Researcher: The target is a PD-(D/E)XK endonuclease-like domain-containing protein.

Target sequence: MNLPKKDKHGVSILSYSQIATFKKSKADFYDRYILQKPFEGNEYTYFGLKVGEALEKNDFSLFSDPEKTILKQVTRLHEFERSVFLEYKDHGFYLVGYIDTISEDFTRIIDYKTGGLGKEKQYSDTEYNQLHIYALAIKQDLGLDVKDASVEFIRRGGNAYRGQKLFVKDEKPIVIPQDLSEERLKHVYWDILSTAKEIEKFYKENKY

Starting minibinder: MSSSMSELRRAAARSMEDFFQSIMSYMGIEESRAFLRAIRRRGRRAFFAELAAEAAGAPDDDPEGFIARVRELIREALR

Modelled complex:
Amino acid sequence: MNLPKKDKHGVSILSYSQIATFKKSKADFYDRYILQKPFEGNEYTYFGLKVGEALEKNDFSLFSDPEKTILKQVTRLHEFERSVFLEYKDHGFYLVGYIDTISEDFTRIIDYKTGGLGKEKQYSDTEYNQLHIYALAIKQDLGLDVKDASVEFIRRGGNAYRGQKLFVKDEKPIVIPQDLSEERLKHVYWDILSTAKEIEKFYKENKY
Amino acid sequence: MSSSMSELRRAAARSMEDFFQSIMSYMGIEESRAFLRAIRRRGRRAFFAELAAEAAGAPDDDPEGFIARVRELIREALR
């Protein structure tokens, strides 16, 4: 593997965000990682960060009382923003990611998502693999098997394109379990490798 | 490896992730593991802000001096 970012021994460095962006939109990947445009948030991005920070800090002071009622129902585990490291030793790269929240014994992991109507359905899709990557990284680093992984989805209301403030909708958070079967984890491991090779090819085709 | 701070500063302007990856480019895998542990201990956003400030104040031609400072901060975080 030969990517632009390498450690001092020539091992290529990837983030989960690069993998996810490439799979979602090659055009977005091009803008962010080839053209290297600065991160440009919008109201929806900042809302997600606001919710995530509130959950991490257990501090809902920036939210209304109805919003607090919903956010207090979201599961908070022992540790937040734990970095993970998944090495593809025979392929010359490693992957870095950050877990939203993890239990003290490392057996339970949760990823927080916010979104509008119907957006929760994408986290039941077999294309979603963020928590699976984290489970693989925990197994590789610690020898521990994650037993329970779920997305906790928080419904967002409002429309910033119409000047309306975004808010946590008065709707119970949705818990979306993830399949951590050996078959699913093996598939995710190789799918990430395949994607990394496509990214390498994409860089070669788009020399800057 | 760049012999100047310009790429590290540009990476910081682009994103936290890009900046951290740029720092990791001066490290081997075990040191990068330690760096990731330090990020966890200090808090991702807080450590980014601290390291970005260090990068902004570092001499333009001394990225190795900046990385030496980062190593000091990693040791402090893991103490």

Modeller: All structures and binding effects here are predictions from computer-modelled interfaces, not measurements.

Researcher: Does Q21A hurt the binder's binding?

Modeller: Yes, it is predicted to hurt. Binder Gln21 rests against target Ile13 and hydrogen-bonds to target Gln18, whereas alanine touches only target Lys5. It is probably too small for this site. The starting design remains the reference.

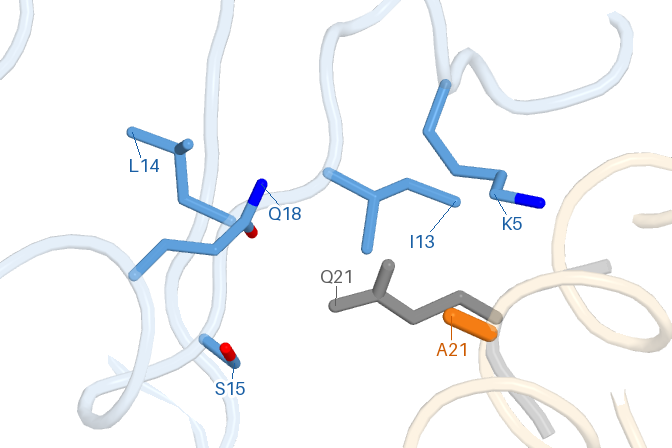
Q21A near target Lys5, Ile13 and Gln18, with the old side chain gray, the new one orange and target residues blue. These views use one predicted model apiece and draw its polar contacts as dashes; the text counts only contacts that most of the models share.

Researcher: Does M27L+L36Y make the binder less effective?

Modeller: No, it is predicted to be more effective, and becomes the reference. Binder Leu27 keeps the backbone hydrogen bond to target Lys8. Binder Tyr36 loses a backbone bond to target Ser83 but still covers Ser83, Phe85 and Val96, and adds Tyr98. Elsewhere, binder Glu31 gains a salt bridge to target Lys8, while binder Gln21 loses its Ile13 and Gln18 contacts. A broad aromatic ring may suit these target strands, though neither mutation appears alone.

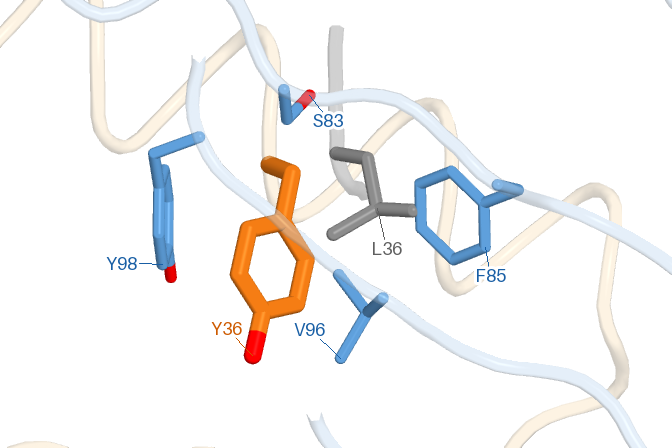
L36Y beside target Ser83, Phe85, Val96 and Tyr98.

Researcher: Is F48Y a stronger binder, a weaker one, or no change?

Modeller: No change is predicted, so the reference stays. Neither ring at binder position 48 consistently reaches the target, which probably leaves the added hydroxyl little to do.

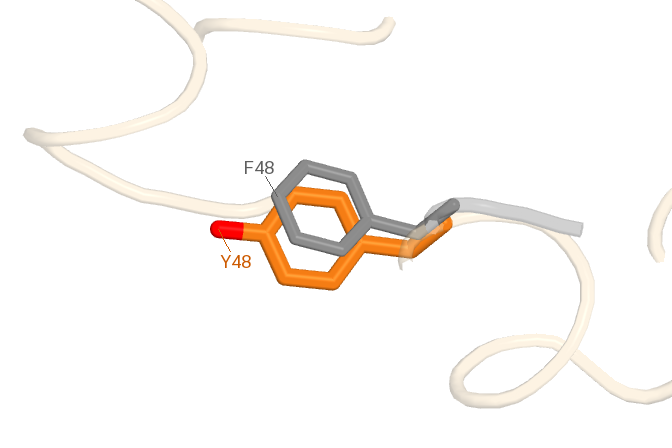
F48Y, with no target residue close enough to draw.

Researcher: Does E17D+R37Q hurt binding?

Modeller: Yes, predicted binding weakens, and both mutations are dropped. Binder Glu17 and Arg37 have no lasting target partners in the reference. The shorter Asp17 only grazes target Tyr98, and the neutral Gln37 picks up nothing, so the contacts don't explain the loss.

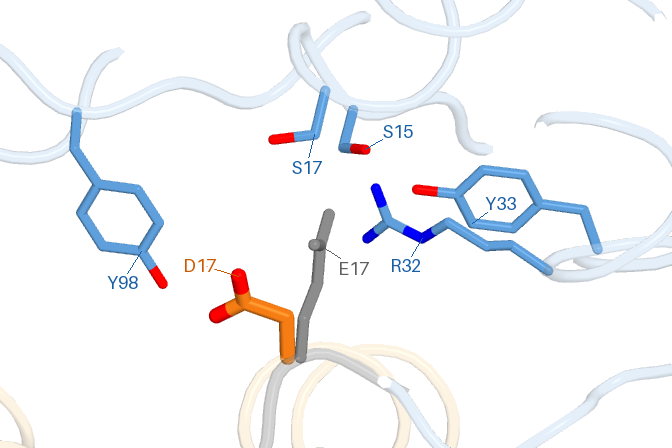
E17D near target Ser15, Arg32, Tyr33 and Tyr98.

Researcher: Does Q21P+I29L render the binder less effective?

Modeller: Yes, far less in the prediction, so the reference holds. Binder Leu29 meets target Phe85, Glu87 and Tyr94, just as isoleucine does, while binder Pro21 loses glutamine's faint contacts. Proline lacks a backbone amide hydrogen and may disturb the second helix, but the altered branching at position 29 could also matter.

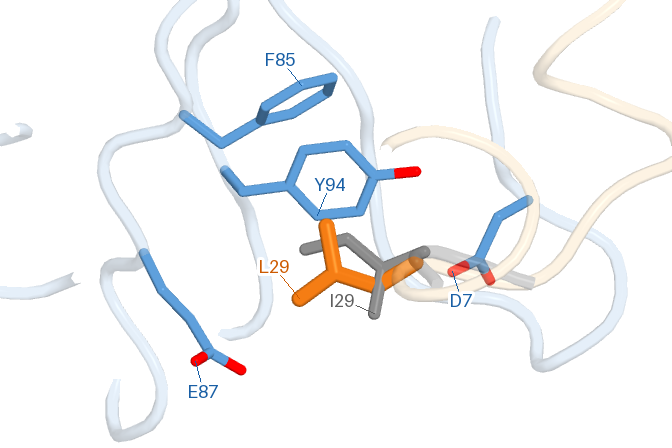
I29L beside target Phe85, Glu87 and Tyr94.

Researcher: How would you sort R45K: stronger, weaker or unchanged?

Modeller: Essentially unchanged in the model, and it is not kept. Lysine preserves binder Arg45's salt bridge to target Glu53, suggesting that either long, positive side chain serves.

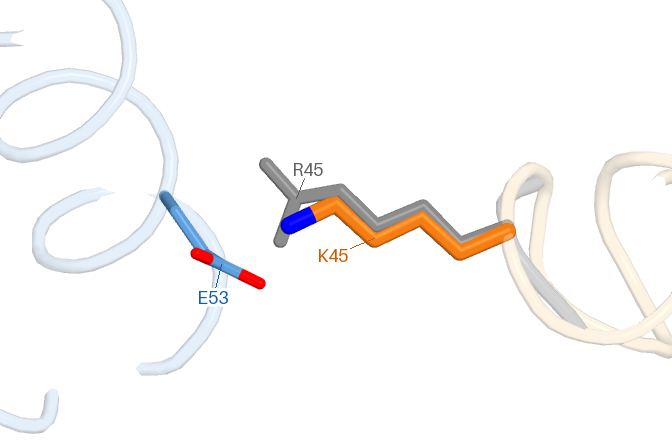
R45K beside target Glu53.

Researcher: Is binding hurt by E17K+E31A?

Modeller: Yes, the predicted loss is large, and the variant is set aside. Alanine removes the charge that pairs binder Glu31 with target Lys8, and binder position 17 turns from negative to positive. Losing acidity near the target's lysine-rich loop may be unfavorable, but the variant cannot be placed reliably, so its contacts are unknown.

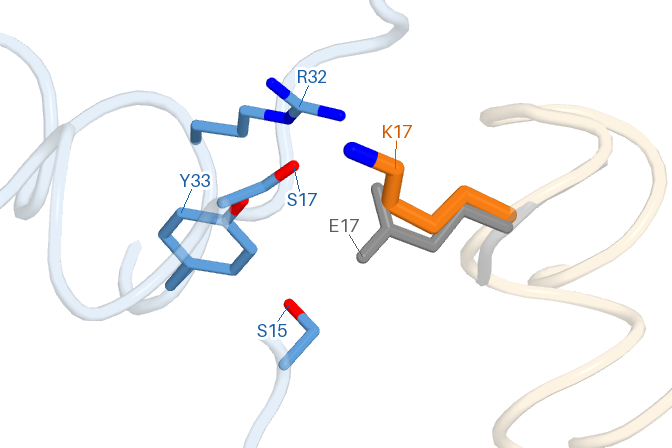
E17K laid onto the earlier design's pose, near target Ser15, Arg32 and Tyr33.

Researcher: Does R33H+R44F leave the binder less effective?

Modeller: Yes, it is expected to be far less effective, so both arginines stay. Binder Arg33 lies against target Phe85 and forms salt bridges with target Glu87 and Asp141; binder Arg44 hydrogen-bonds to target Tyr98. Histidine is shorter and mostly neutral, and phenylalanine has no side-chain donor. Either could be costly, but the variant's placement is too uncertain to say.

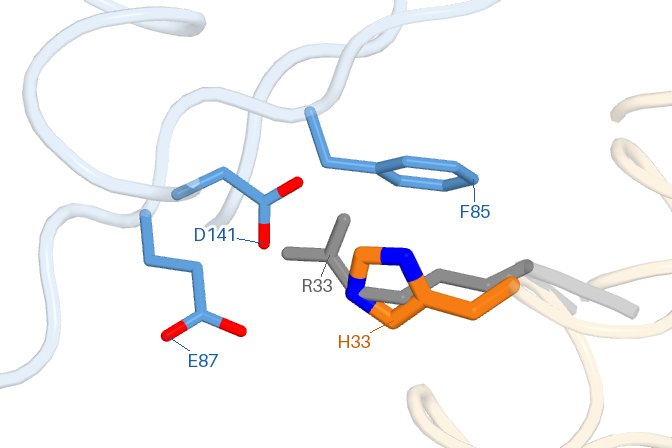
R33H with target Phe85, Glu87 and Asp141.

Researcher: Stronger, weaker or no change for M1P+Q21I?

Modeller: Stronger, by prediction, and this is the new reference. Binder Gln21 only skims target Lys5, Ser15 and Gln18, whereas isoleucine settles against Lys5, whose long carbon chain can accommodate a nonpolar neighbor. Binder position 1 has no persistent contact either way. That makes Ile21 the likelier contributor, although the mutations are not separated.

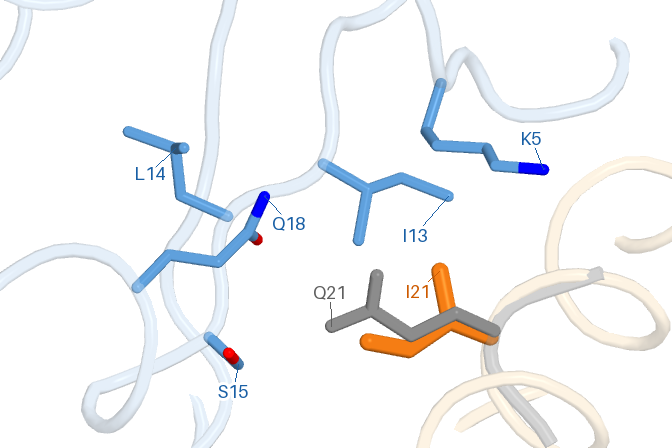
Q21I near target Lys5, Ile13, Ser15 and Gln18.

Researcher: Does R71Y hurt binding?

Modeller: No, predicted binding is essentially unchanged, and the reference stands. Binder Arg71 sits near the similarly positive target Lys8, which tyrosine merely brushes. Any repulsion there seems to cost little.

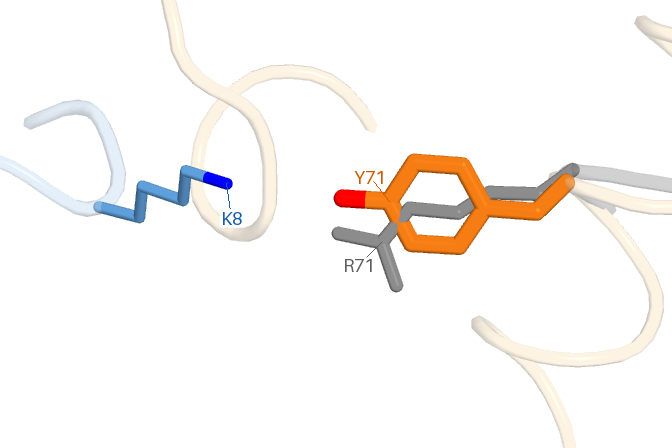
R71Y beside target Lys8.

Researcher: Does M24I+R71Q make the binder less effective?

Modeller: No, it is modelled as about equally effective, and is not adopted. Binder Ile24 retains methionine's contacts with target Ile13 and Tyr94 but loses Val96, while binder Ile21 gains target Ile13, perhaps compensating. Binder Gln71 removes the positive charge near target Lys8, again without evident benefit.

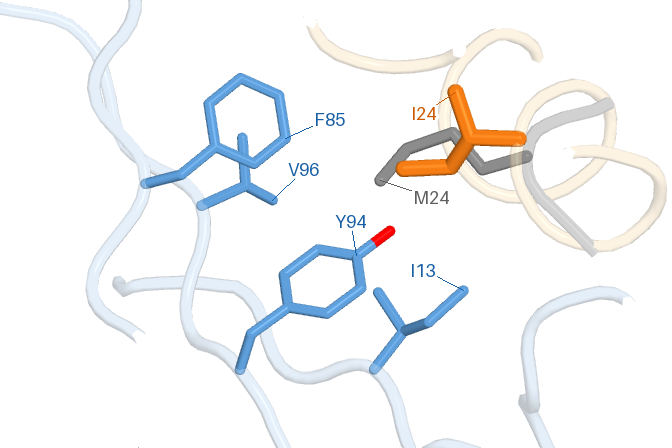
M24I among target Ile13, Phe85, Tyr94 and Val96.

Researcher: Where does R33A+R44K fall: stronger, weaker or unchanged?

Modeller: Much weaker in the prediction, so it is discarded. Binder Ala33 still touches target Phe85 but cannot form arginine's salt bridges to target Glu87 and Asp141. At binder position 44, lysine trades the target Tyr98 contacts for a salt bridge to target Glu81. The lost Arg33 bridges are a plausible cause, though both mutations alter the interface.

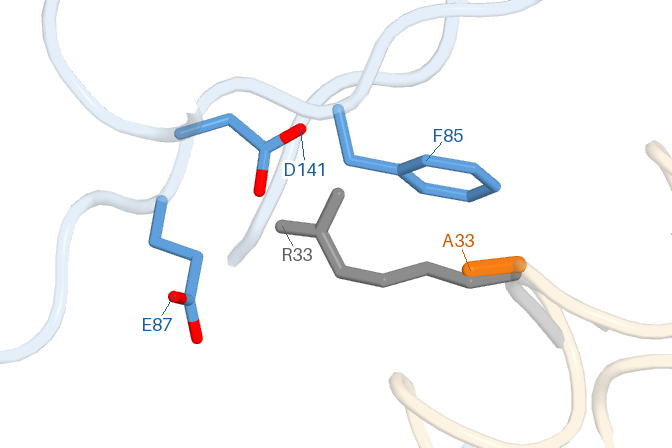
R33A with target Phe85, Glu87 and Asp141.

Researcher: Does binding suffer with S25R+E31T?

Modeller: Yes, computed binding falls sharply, and the reference is retained. Binder Arg25 keeps serine's backbone hydrogen bond to target Lys8, but lies against target Lys5 and Lys6, bringing like charges together. Binder Thr31 loses glutamate's salt bridge to that same Lys8. Both changes plausibly worsen the charge match with this loop.

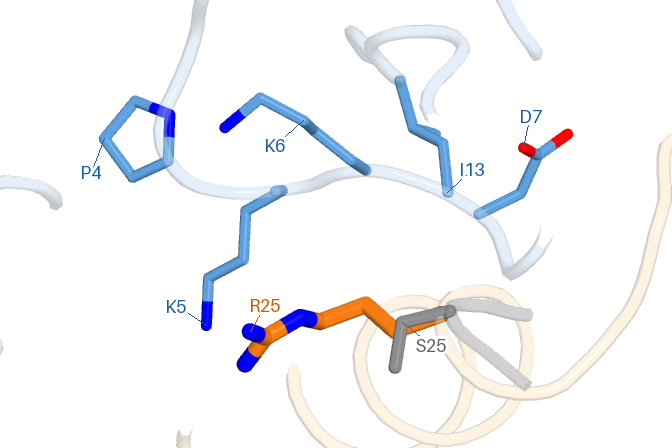
S25R near target Lys5, Lys6 and Asp7.

Researcher: Does R14M render the binder less effective?

Modeller: No, it is predicted to be about as effective, and binder Arg14 stays. Methionine still touches target Gln36 and removes the like charge near target Lys5, but loses the contact with target Pro38 and a backbone bond to Phe39. These effects may cancel, or each may be minor.

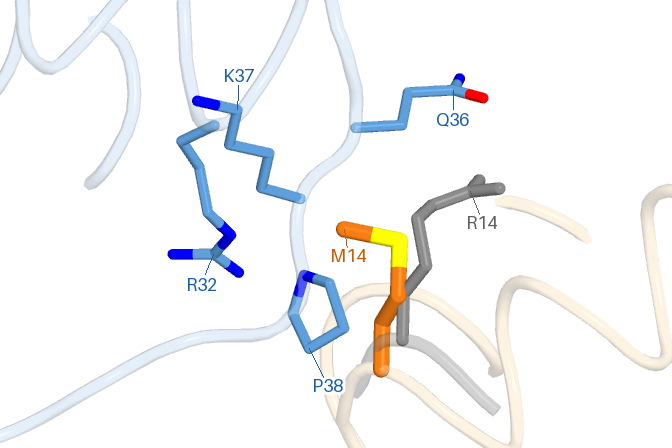
R14M near target Arg32, Gln36 and Pro38.

Researcher: Is D18H+I29V stronger, weaker or no different?

Modeller: Weaker in the model, so it is not carried forward. Binder His18 makes fuller contact with target Tyr33 than aspartate does and hydrogen-bonds to the backbone of target Arg32. Binder Val29, a carbon smaller than isoleucine, loses target Phe85, and binder Glu30 now approaches the likewise negative target Glu87. Poorer packing and repulsion may outweigh the gains.

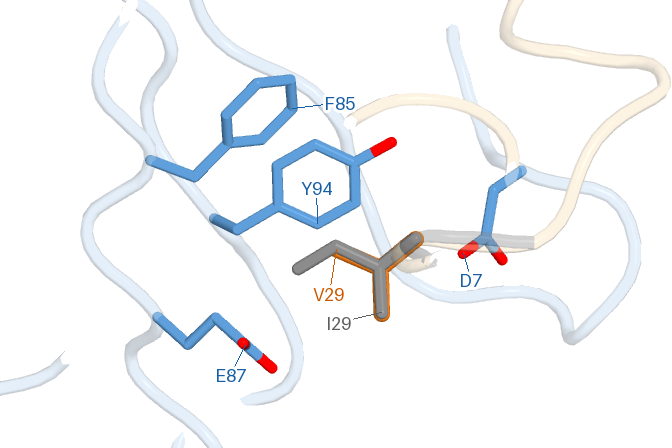
I29V beside target Phe85, Glu87 and Tyr94.

Researcher: Does R40N hurt binding?

Modeller: No, it is predicted to help, and becomes the reference. Binder Arg40 forms a salt bridge with Glu79 in a target loop. Asparagine gives that up, nestles against target Arg82 and Ser83, and hydrogen-bonds to the Ser83 backbone. This mutation comes alone, so the gain is its own; a short, neutral amide apparently suits this strand better than a long, positive side chain.

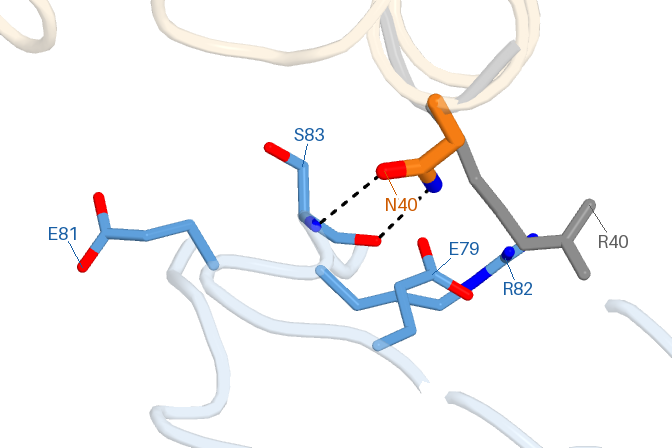
R40N with the old binder laid onto the new pose, near target Glu79, Arg82 and Ser83.

Researcher: Does R44K+R45H make the binder less effective?

Modeller: Yes, it is predicted to be less effective, and the reference stays. Binder Lys44 keeps arginine's contacts with target Glu81 and Tyr98. Binder Arg45 now forms salt bridges with target Glu56 and Glu81, but histidine only just reaches Glu56. Since lysine is tolerated at position 45, lost charge and reach there are a reasonable suspicion, although R44K may contribute.

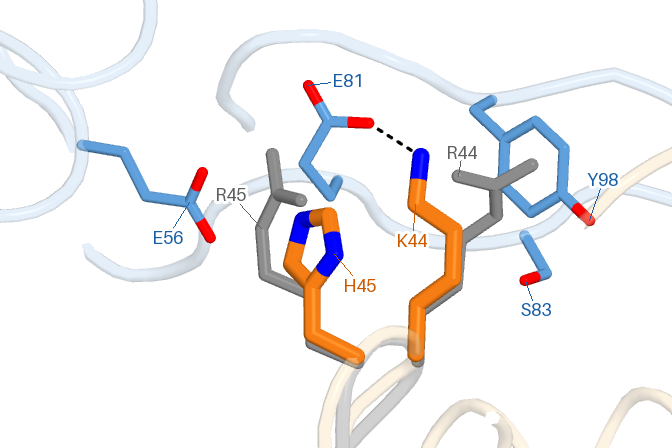
R44K+R45H near target Glu56, Glu81 and Tyr98.

Researcher: Which design comes out best overall?

Modeller: The one carrying M1P+Q21I+M27L+L36Y+R40N. It is predicted to bind far better than the start, with a confidently modelled interface.

Its sequence: PSSSMSELRRAAARSMEDFFISIMSYLGIEESRAFYRAINRRGRRAFFAELAAEAAGAPDDDPEGFIARVRELIREALR

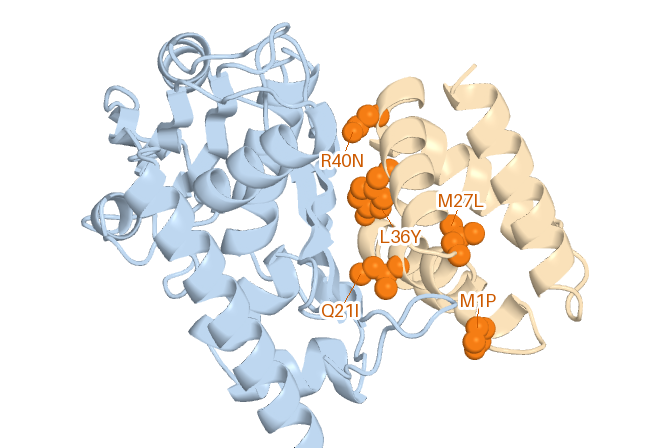
The whole final complex, with the target pale blue, the binder pale orange and side chains that differ from the start as orange spheres.

Researcher: What does this target want from a binder?

Modeller: The predictions favor substantial nonpolar or aromatic side chains over the target's Ile13, Phe85, Tyr94 and Val96, supplied here by binder Ile21, Met24, Ile29 and Tyr36. Beside them, they favor a short amide at binder position 40 that can bond to the backbone of target Ser83.

Around that core, they favor matching charges: binder Arg33 toward target Glu87, and long, positive side chains at binder positions 44 and 45 toward target Glu81 and Glu56. By the target's lysine-rich loop, where binder residues 25 and 27 make backbone hydrogen bonds, they favor keeping position 25 small and position 31 acidic.

They argue against alanine or proline at binder position 21, shrinking position 29, removing the charge at 33 or 45, and adding positive charge beside that loop. The substitutions at binder positions 14, 48 and 71 make little predicted difference. Many of these preferences rest on paired mutations, so the clearest predicted lessons are to choose Asn40 and avoid Ala21.